Designing a nanobody against a Pam3 gp18 domain protein

How can a binder grip a surface where acidic side chains lie among hydrophobic ones? Carboxylates are costly to strip of water unless they gain polar partners, while nonpolar groups favor burial. A site built of strands and loops poses this problem on our target, a cyanophage baseplate Pam3 plug gp18 domain-containing protein from Bacillales.

Target sequence: MEYIDIEKDLIPYRFDISLAEEMYTLEVHYNADYDFFTVDLELNGEILAVGEKLVYGMPIFYDIQDNRFPKVPIIPYDESEQQTEVNWKTLSESVFLYVIDEEGENTG

Starting nanobody: QLQLVESGGGLVQAGGSLRLSCTASGSYYNMGWFRQGPGKEREFVAVIFGSNGKPYYVDSVKGRFTISRDNAKNTLYLQMNSLKSEDTAVYYCAATRGKYSGFRYWGKGTRVTVSS

Co-folded model of the target and the binder:
């Protein structure tokens, strides 16, 4: 499985990324008071989502029924299944933002 | 080590054309062009996807700009036709190393000024 590479030392930061052959901007934030991360999503300069929390095992943008959003699930997950949380200690260490396609390994 | 070097910027009248070049010193998955206009945030312009080699453009440049990649020269091009004053910006070549890696490799930029 392929995953979105997050540079924890740069947070908060934004970067452009190709998802499902569309160009998006992700902006990543960290809440130090409660030890969690959020992402903001833009498409072509238009803000689609703000403050989406990264929750272990849950696809980001899960409840959103809008075809402008990425057409691939993005799930924070630990392939070793040792972790149950997304926090500073786990993100980009054991928990990664996996991109899942229903039709294949690489979604590509 | 991995470097992207842009060239081809300059002053041009509205309706004119420019061709930007970006020479890469390494192998990249996605390669594209971004721009930052005066007082604006950097915005996506065009990309060639590593997965299928197909171009993709922001709506405002479709039909006017053409992105291409010459793998033998390791060079990315942006042909800009029918230029408008709103195309005035510093244009950046950018690339990813993987399919879902962010655009983290950037050139210094080349300035394009479109006058009326």
């Amino acid at each position: 499985m392929e995953y979105i590479d997050i540079e924890k030392d740069l947070i908060p930061y934004r970067f452009d990324i190709s998802l499902a052959e569309e160009m998006y901007t992700l902006e990543v934030h960290y809440n130090a008071d409660y030890d969690f991360f959020t992402v903001d999503l833009e498409l072509n300069g238009e803000i689609l989502a703000v403050g989406e929390k990264l929750v272990y095992g849950m696809p980001i943008f899960y409840d959103i029924q809008d075809n402008r959003f990425p057409k691939v699930p993005i799930i924070p997950y630990d392939e070793s299944e040792q972790q149950t949380e997304v926090n500073w200690k786990t993100l980009s260490e054991s928990v990664f933002l996996y991109v899942i396609d229903e039709e294949g390994e690489n979604t590509g | 080590q991995l470097q992207l070097v842009e060239s081809g910027g300059g002053l041009v009248q509205a309706g004119g054309s420019l061709r930007l070049s970006c020479t890469a010193s390494g192998s990249y998955y996605n390669m594209g062009w971004f721009r930052q206009g005066p007082g604006k945030e950097r915005e996506f312009v065009a990309v060639i996807f590593g997965s299928n080699g197909k171009p993709y453009y922001v709506d405002s440049v479709k039909g006017r700009f053409t992105i291409s990649r010459d793998n033998a020269k390791n060079t990315l091009y942006l042909q800009m036709n029918s230029l408008k004053s709103e195309d005035t910006a510093v244009y950046y070549c950018a690339a990813t190393r993987g399919k879902y890696s962010g655009f983290r490799y950037w050139g210094k930029g080349t300035r394009v000024t479109v006058s009326s």

Every structure and binding effect described here is computed rather than measured. Residues are numbered sequentially along each chain, without an antibody numbering scheme. Each candidate is made from, and compared with, the best design so far, called the template.

1. Problem: Binder Gly102 only grazes target Phe15 and Asp16. What does Gly102His do? Solution: The mutation is predicted to be beneficial and enters the template. His102 packs against target Tyr13 and Phe15 and hydrogen-bonds to Tyr13 and the Asp5 backbone. Filling this space probably outweighs the losses nearby, which include the backbone hydrogen bond between binder Phe103 and target Asp16.

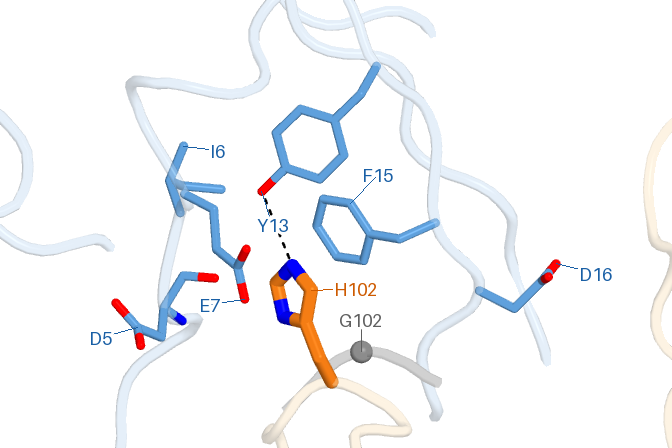
Gly102His is shown near target Asp5, Tyr13 and Phe15, with the old residue gray, the new one orange and the target's residues blue. In every panel, a dashed line is a polar contact in that particular model; the discussion ignores those that don't recur across predictions.

2. Problem: Binder Val47 rests against target Met23. How does Val47Glu fare? Solution: This candidate is a far poorer predicted binder and is dropped. It has no reliable modelled placement on the target. A carboxylate is probably a bad neighbor for methionine, especially on an already acidic surface.

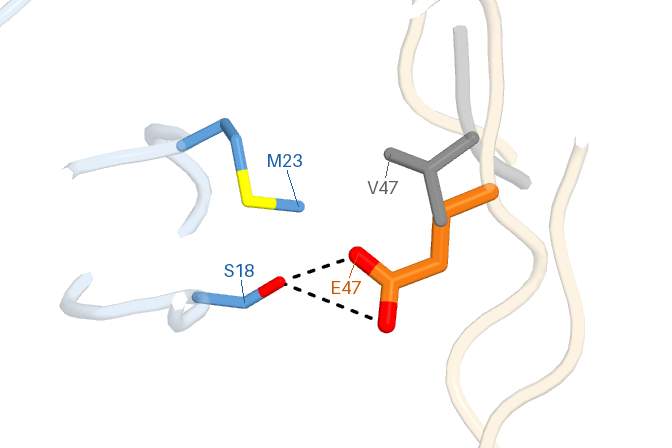
Val47Glu is shown with target Ser18 and Met23.

3. Problem: Binder His102 contacts target Asp5, Tyr13 and Phe15, while binder Phe103 lies against target Met23. What follows from His102Tyr + Phe103Met? Solution: The pair is predicted to be strongly deleterious, and the template stays. No dependable complex emerges. The larger ring at 102 may fit badly, or the ring at 103 may be missed, but the effects cannot be separated.

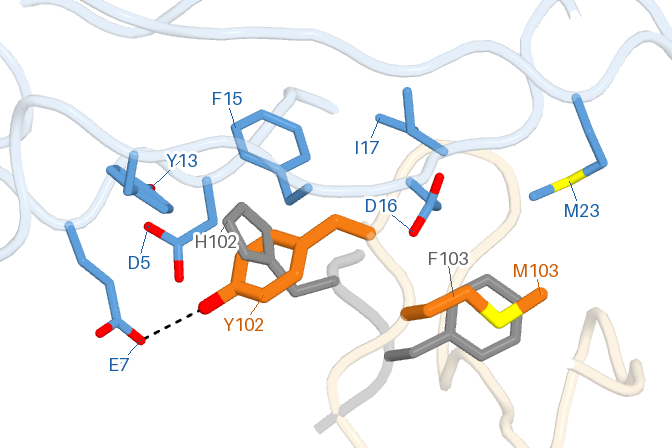
His102Tyr + Phe103Met is shown with target Tyr13, Phe15, Asp16 and Met23.

4. Problem: Binder Tyr56 hydrogen-bonds to target Glu22 and packs against it and Met23. Binder Lys99 forms a salt bridge with target Asp101. What is the effect of Tyr56Leu + Lys99Arg? Solution: By the model, this candidate is much less likely to bind, so it is set aside. Its position on the target is too uncertain for contacts to explain why.

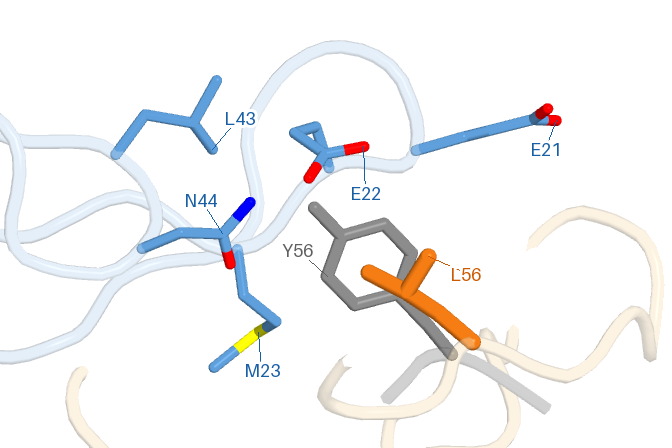
Tyr56Leu is shown with target Glu21, Glu22 and Met23.

5. Problem: Binder Lys99 pairs with target Asp101, and binder His102 meets target Asp5, Tyr13 and Phe15. How does Lys99His + His102Lys compare? Solution: It is a much poorer predicted binder and is not kept. The model settles on no clear arrangement. A flexible, charged lysine may suit the aromatic patch poorly, although either mutation could be responsible.

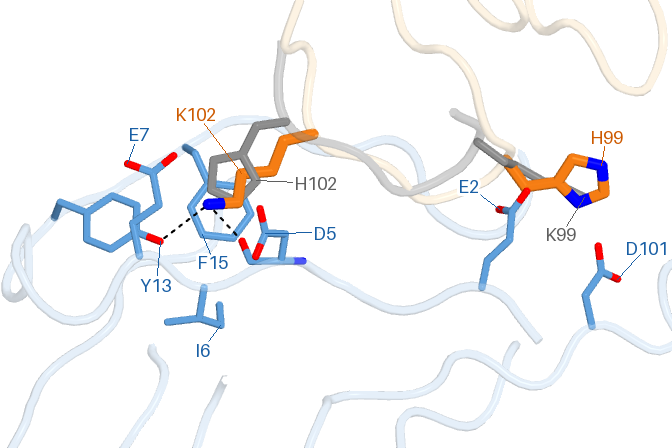
Lys99His + His102Lys is shown with target Asp5, Tyr13, Phe15 and Asp101.

6. Problem: Binder Tyr56 touches target Glu22 and Met23, and binder His102 touches target Asp5, Tyr13 and Phe15. What happens with Tyr56Leu + His102Tyr? Solution: The combination is predicted to be strongly deleterious, leaving the template unchanged. Again there is no trustworthy bound structure. Both mutations have now appeared in two unfavorable pairs, but neither has been isolated.

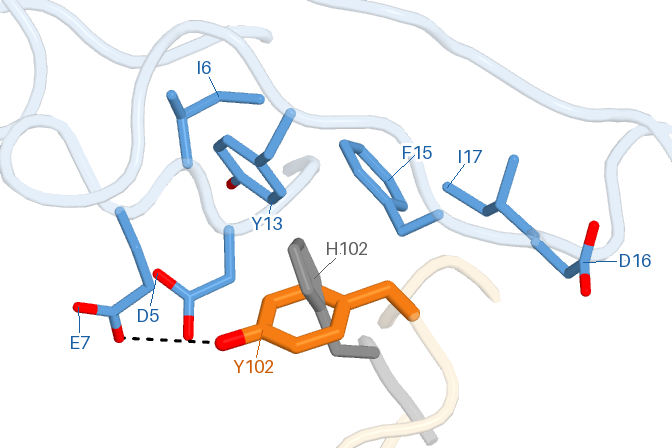
His102Tyr is shown with target Asp5, Tyr13 and Phe15.

7. Problem: Binder Phe49 lies across target Ser18, Glu21, Glu22 and Met23, while binder His102 engages target Asp5, Tyr13 and Phe15. What does Phe49Tyr + His102Gly do? Solution: Binding becomes far less likely, by the model, and the candidate is discarded. It cannot be placed with confidence. Restoring glycine presumably gives up the earlier gain, and the added hydroxyl at 49 may be hard to bury.

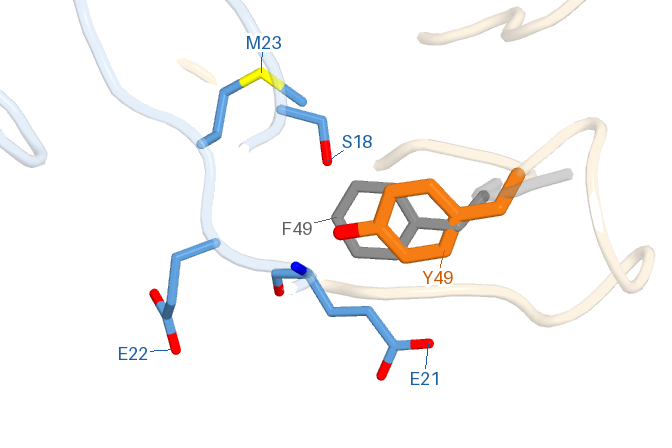
Phe49Tyr is shown with target Ser18, Glu21, Glu22 and Met23.

8. Problem: Binder Ser51 hydrogen-bonds to target Glu21. Binder Tyr100 packs against target Glu2, Ile4, Leu19, Val99 and Asp101, and hydrogen-bonds to the last. How does Ser51Leu + Tyr100Asp fare? Solution: The result is a far poorer predicted binder, so the template stands. No convincing complex forms in the model. Leucine cannot replace serine's hydrogen bond, and aspartate would sit among target acids, so either could contribute.

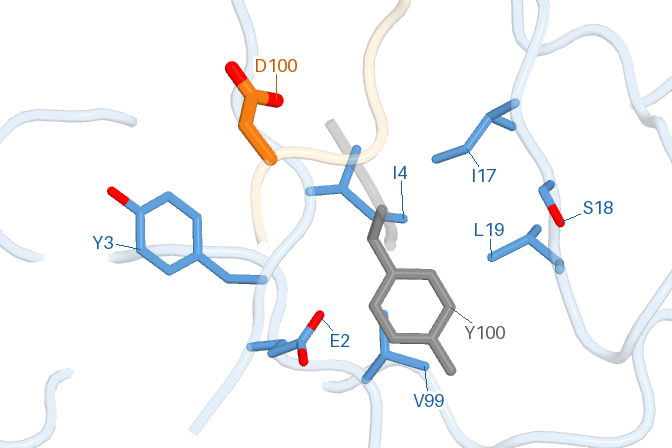
Tyr100Asp is shown with the variant laid onto the earlier design's pose, near target Glu2, Ile4, Leu19 and Val99.

9. Problem: Binder Asn30 hardly reaches target Ser18. Binder His102 hydrogen-bonds to target Asp5 and Tyr13 and packs against Tyr13 and Phe15. What comes of Asn30His + His102Pro? Solution: The pair is predicted to be beneficial, and both mutations are carried forward. His30 packs against target Ser18. Pro102 keeps only the contact with target Phe15, but binder Phe103 regains its backbone hydrogen bond and packing with target Asp16. Proline may hold the loop in a shape suited to that pairing, though His30 could also account for the gain.

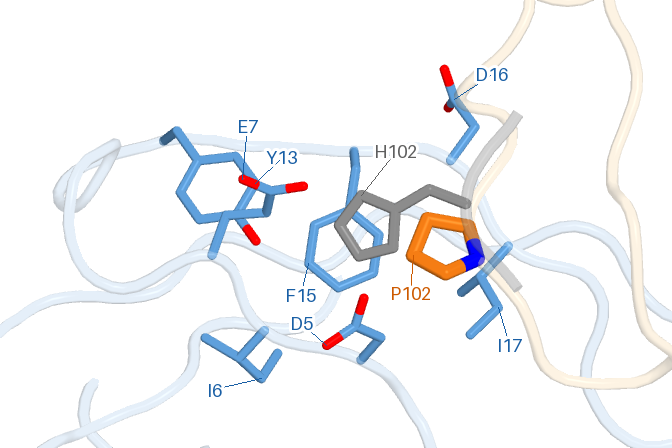
His102Pro is shown with target Tyr13, Phe15 and Asp16.

10. Problem: Binder Tyr56 hydrogen-bonds to target Glu22 and touches Met23. Binder Tyr100 now packs against target Glu2, Leu19, Val99 and Asp101, still hydrogen-bonding to the last. What does Tyr56Asp + Tyr100Asn do? Solution: This candidate is a better predicted binder and becomes the template. Asn100 hydrogen-bonds to target Glu2, Asp101 and the Ala20 backbone while touching Val99. New backbone hydrogen bonds link binder Lys99 to target Glu2 and binder Ser101 to target Ser18, which also bonds to binder His30. Against this, Asp56 sits near the like charge of target Glu22, and binder Arg104 loses its salt bridges to target Asp5 and Glu7. The new polar network plausibly outweighs these costs, but neither mutation is tested alone.

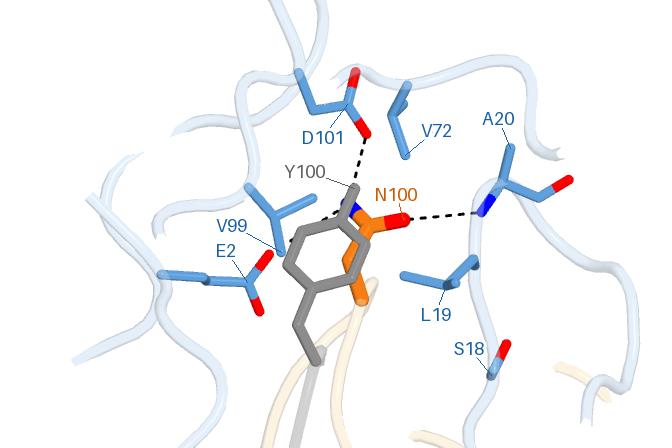
Tyr100Asn is shown with target Glu2, Ala20, Val99 and Asp101.

11. Problem: Binder Asn100 bonds to target Glu2, Ala20 and Asp101. Binder Phe103 pairs with the backbone of target Asp16 and packs against Ile17 and Met23. What is the effect of Asn100Gln + Phe103Asn? Solution: The model makes this candidate much less likely to bind, and it is dropped. Its docking is unresolved. The longer glutamine may misalign the hydrogen bonds, and asparagine at 103 may offer too little nonpolar surface.

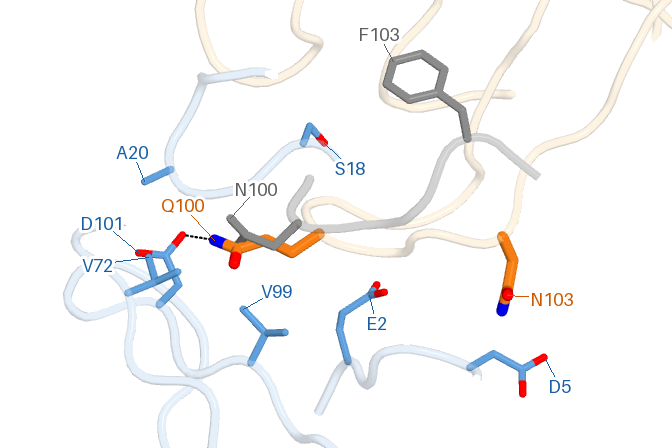
Asn100Gln + Phe103Asn is shown with target Glu2, Ala20 and Asp101.

12. Problem: Binder Gly98 makes only glancing contact with target Glu2. How does Gly98Met compare? Solution: It is predicted to be deleterious, so glycine stays. Met98 packs against target Glu2, and binder Arg104 gains bonds to target Tyr3 and Asp5, but binder Phe103 leaves target Ile17. A side chain here may distort the loop at a cost the added contacts do not repay.

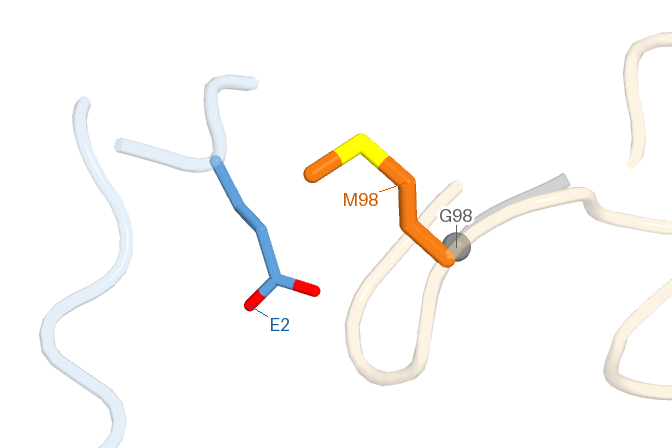
Gly98Met is shown with target Glu2.

13. Problem: Binder Lys99 forms a salt bridge with target Asp101 and bonds through its backbone to target Glu2. What does Lys99Arg do alone? Solution: The mutation is predicted to be neutral, and the template keeps lysine. Arg99 preserves both interactions and adds packing and a salt bridge with target Glu21, perhaps too solvent-exposed to matter. This casts suspicion on Tyr56Leu in candidate 4, although the template has since changed.

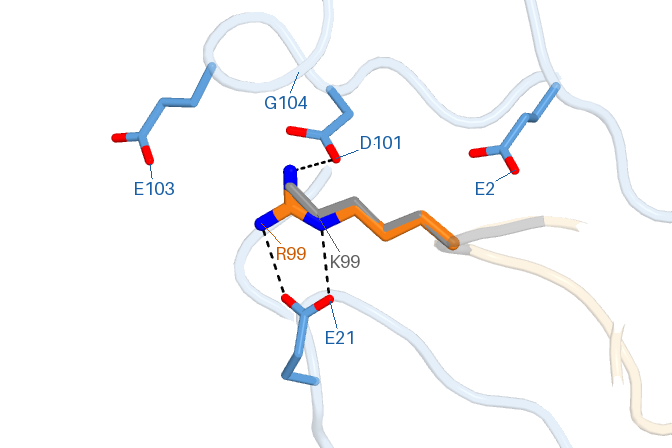
Lys99Arg is shown with target Glu2, Glu21 and Asp101.

14. Problem: Binder Pro102 sits against target Phe15 and Ile17. What follows from Pro102Tyr? Solution: The candidate is a far poorer predicted binder, and proline is retained. Tyr102 touches the same residues, while binder Phe103 loses target Ile17. That small change hardly explains so large a drop. Loop shape or crowding may matter more, consistent with the earlier candidates carrying Tyr102.

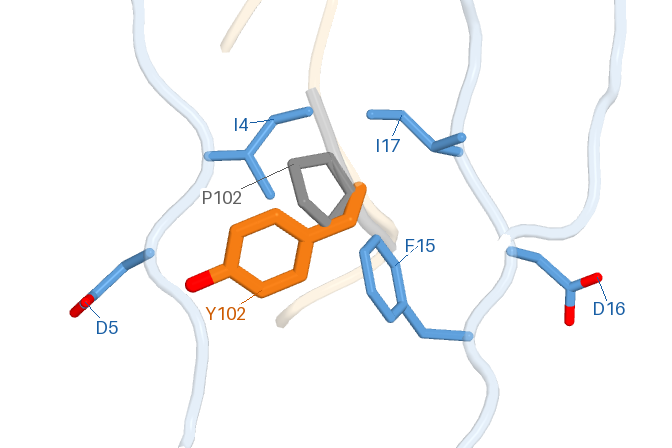
Pro102Tyr is shown with target Phe15, Asp16 and Ile17.

15. Problem: Binder Ser101 hydrogen-bonds to target Glu2 and pairs backbone to backbone with target Ser18. How does Ser101Asp fare? Solution: By the model, it is less likely to bind, and it is not adopted. The backbone pairing survives, but the bond to target Glu2 disappears, probably because a hydroxyl donor has become a repelling carboxylate.

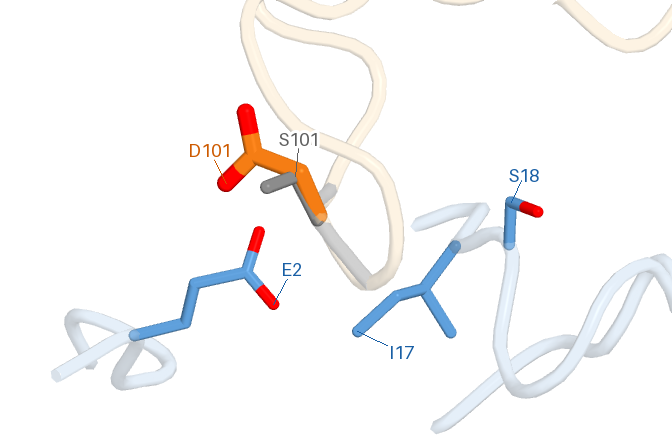
Ser101Asp is shown with target Glu2, Ile17 and Ser18.

16. Problem: Binder Gly98 just brushes target Glu2. What happens with Gly98Ile? Solution: This mutation is predicted to be strongly deleterious, so the template holds. Ile98 packs against target Glu2, but binder Lys99 loses its backbone bond to that residue and binder Phe103 loses target Ile17. Branching close to the backbone may strain the loop more than methionine does.

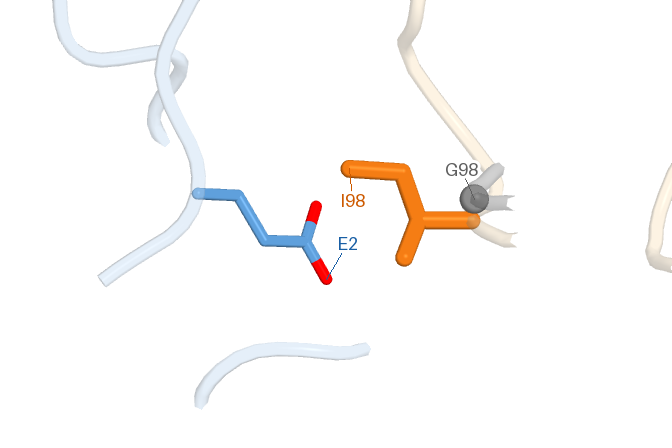
Gly98Ile is shown with target Glu2.

17. Problem: Binder Asn52 hydrogen-bonds to target Glu21, and binder Lys99 engages target Glu2 and Asp101. What does Asn52His + Lys99His do? Solution: The pair is predicted to be neutral and is not carried forward. His52 finds no lasting partner. His99 keeps the backbone bond to target Glu2, hydrogen-bonds to Asp101 and packs against Glu21. Both positions may be tolerant, or their effects may cancel.

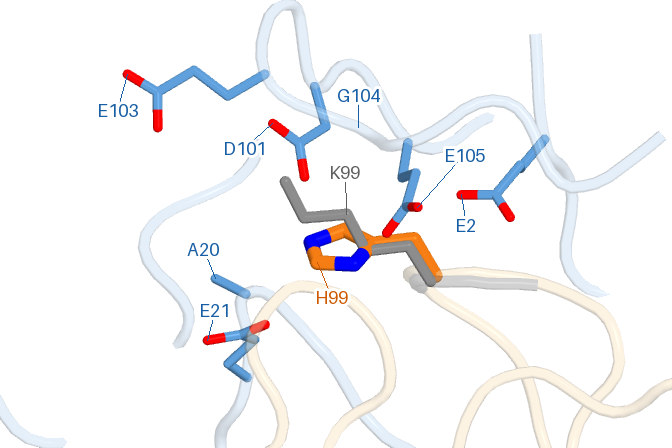
Lys99His is shown with target Glu2, Glu21 and Asp101.

The best design overall is candidate 10, which differs from the start by Asn30His + Tyr56Asp + Tyr100Asn + Gly102Pro. It is a far better predicted binder than the starting nanobody, and its interface is modelled with moderate confidence.

Final sequence: QLQLVESGGGLVQAGGSLRLSCTASGSYYHMGWFRQGPGKEREFVAVIFGSNGKPDYVDSVKGRFTISRDNAKNTLYLQMNSLKSEDTAVYYCAATRGKNSPFRYWGKGTRVTVSS

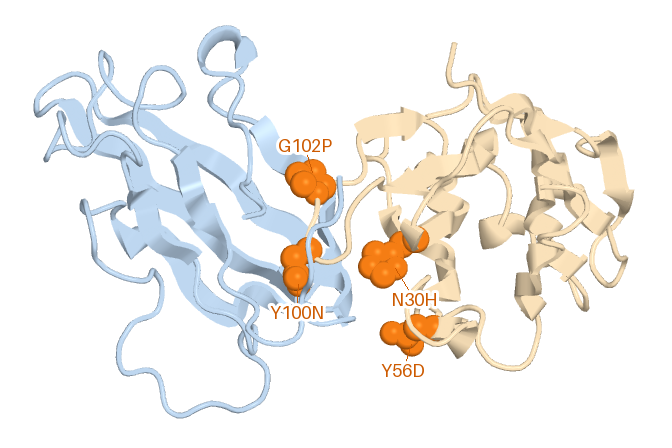
The final complex is shown with the target pale blue, the binder pale orange and the side chains that differ from the start as orange spheres.

What does this target want? The predictions favor a binder loop, positions 98 to 103, that pairs its backbone with target Asp16 and Ser18. They favor glycine at 98 and small, neutral hydrogen-bond donors, Asn100 and Ser101, facing target Glu2. Binder Pro102 and Phe103 then cover target Phe15, Ile17 and Met23. Position 99 accepts lysine or arginine, and histidine at least alongside His52, each reaching target Asp101.

Outside the loop, the favored design keeps nonpolar Phe34, Phe44, Val47 and Phe49 around target Met23, His30 against target Ser18, and polar Ser51 and Asn52 beside target Glu21. Its mutations arrive in pairs, so their individual value is uncertain, especially that of Asp56.

The predictions argue against acids at binder positions 47 and 101, bulk at 98 and tyrosine at 102. Extra contacts alone do not improve predicted binding, which seems to depend more on preserving the loop's fit along the target strand.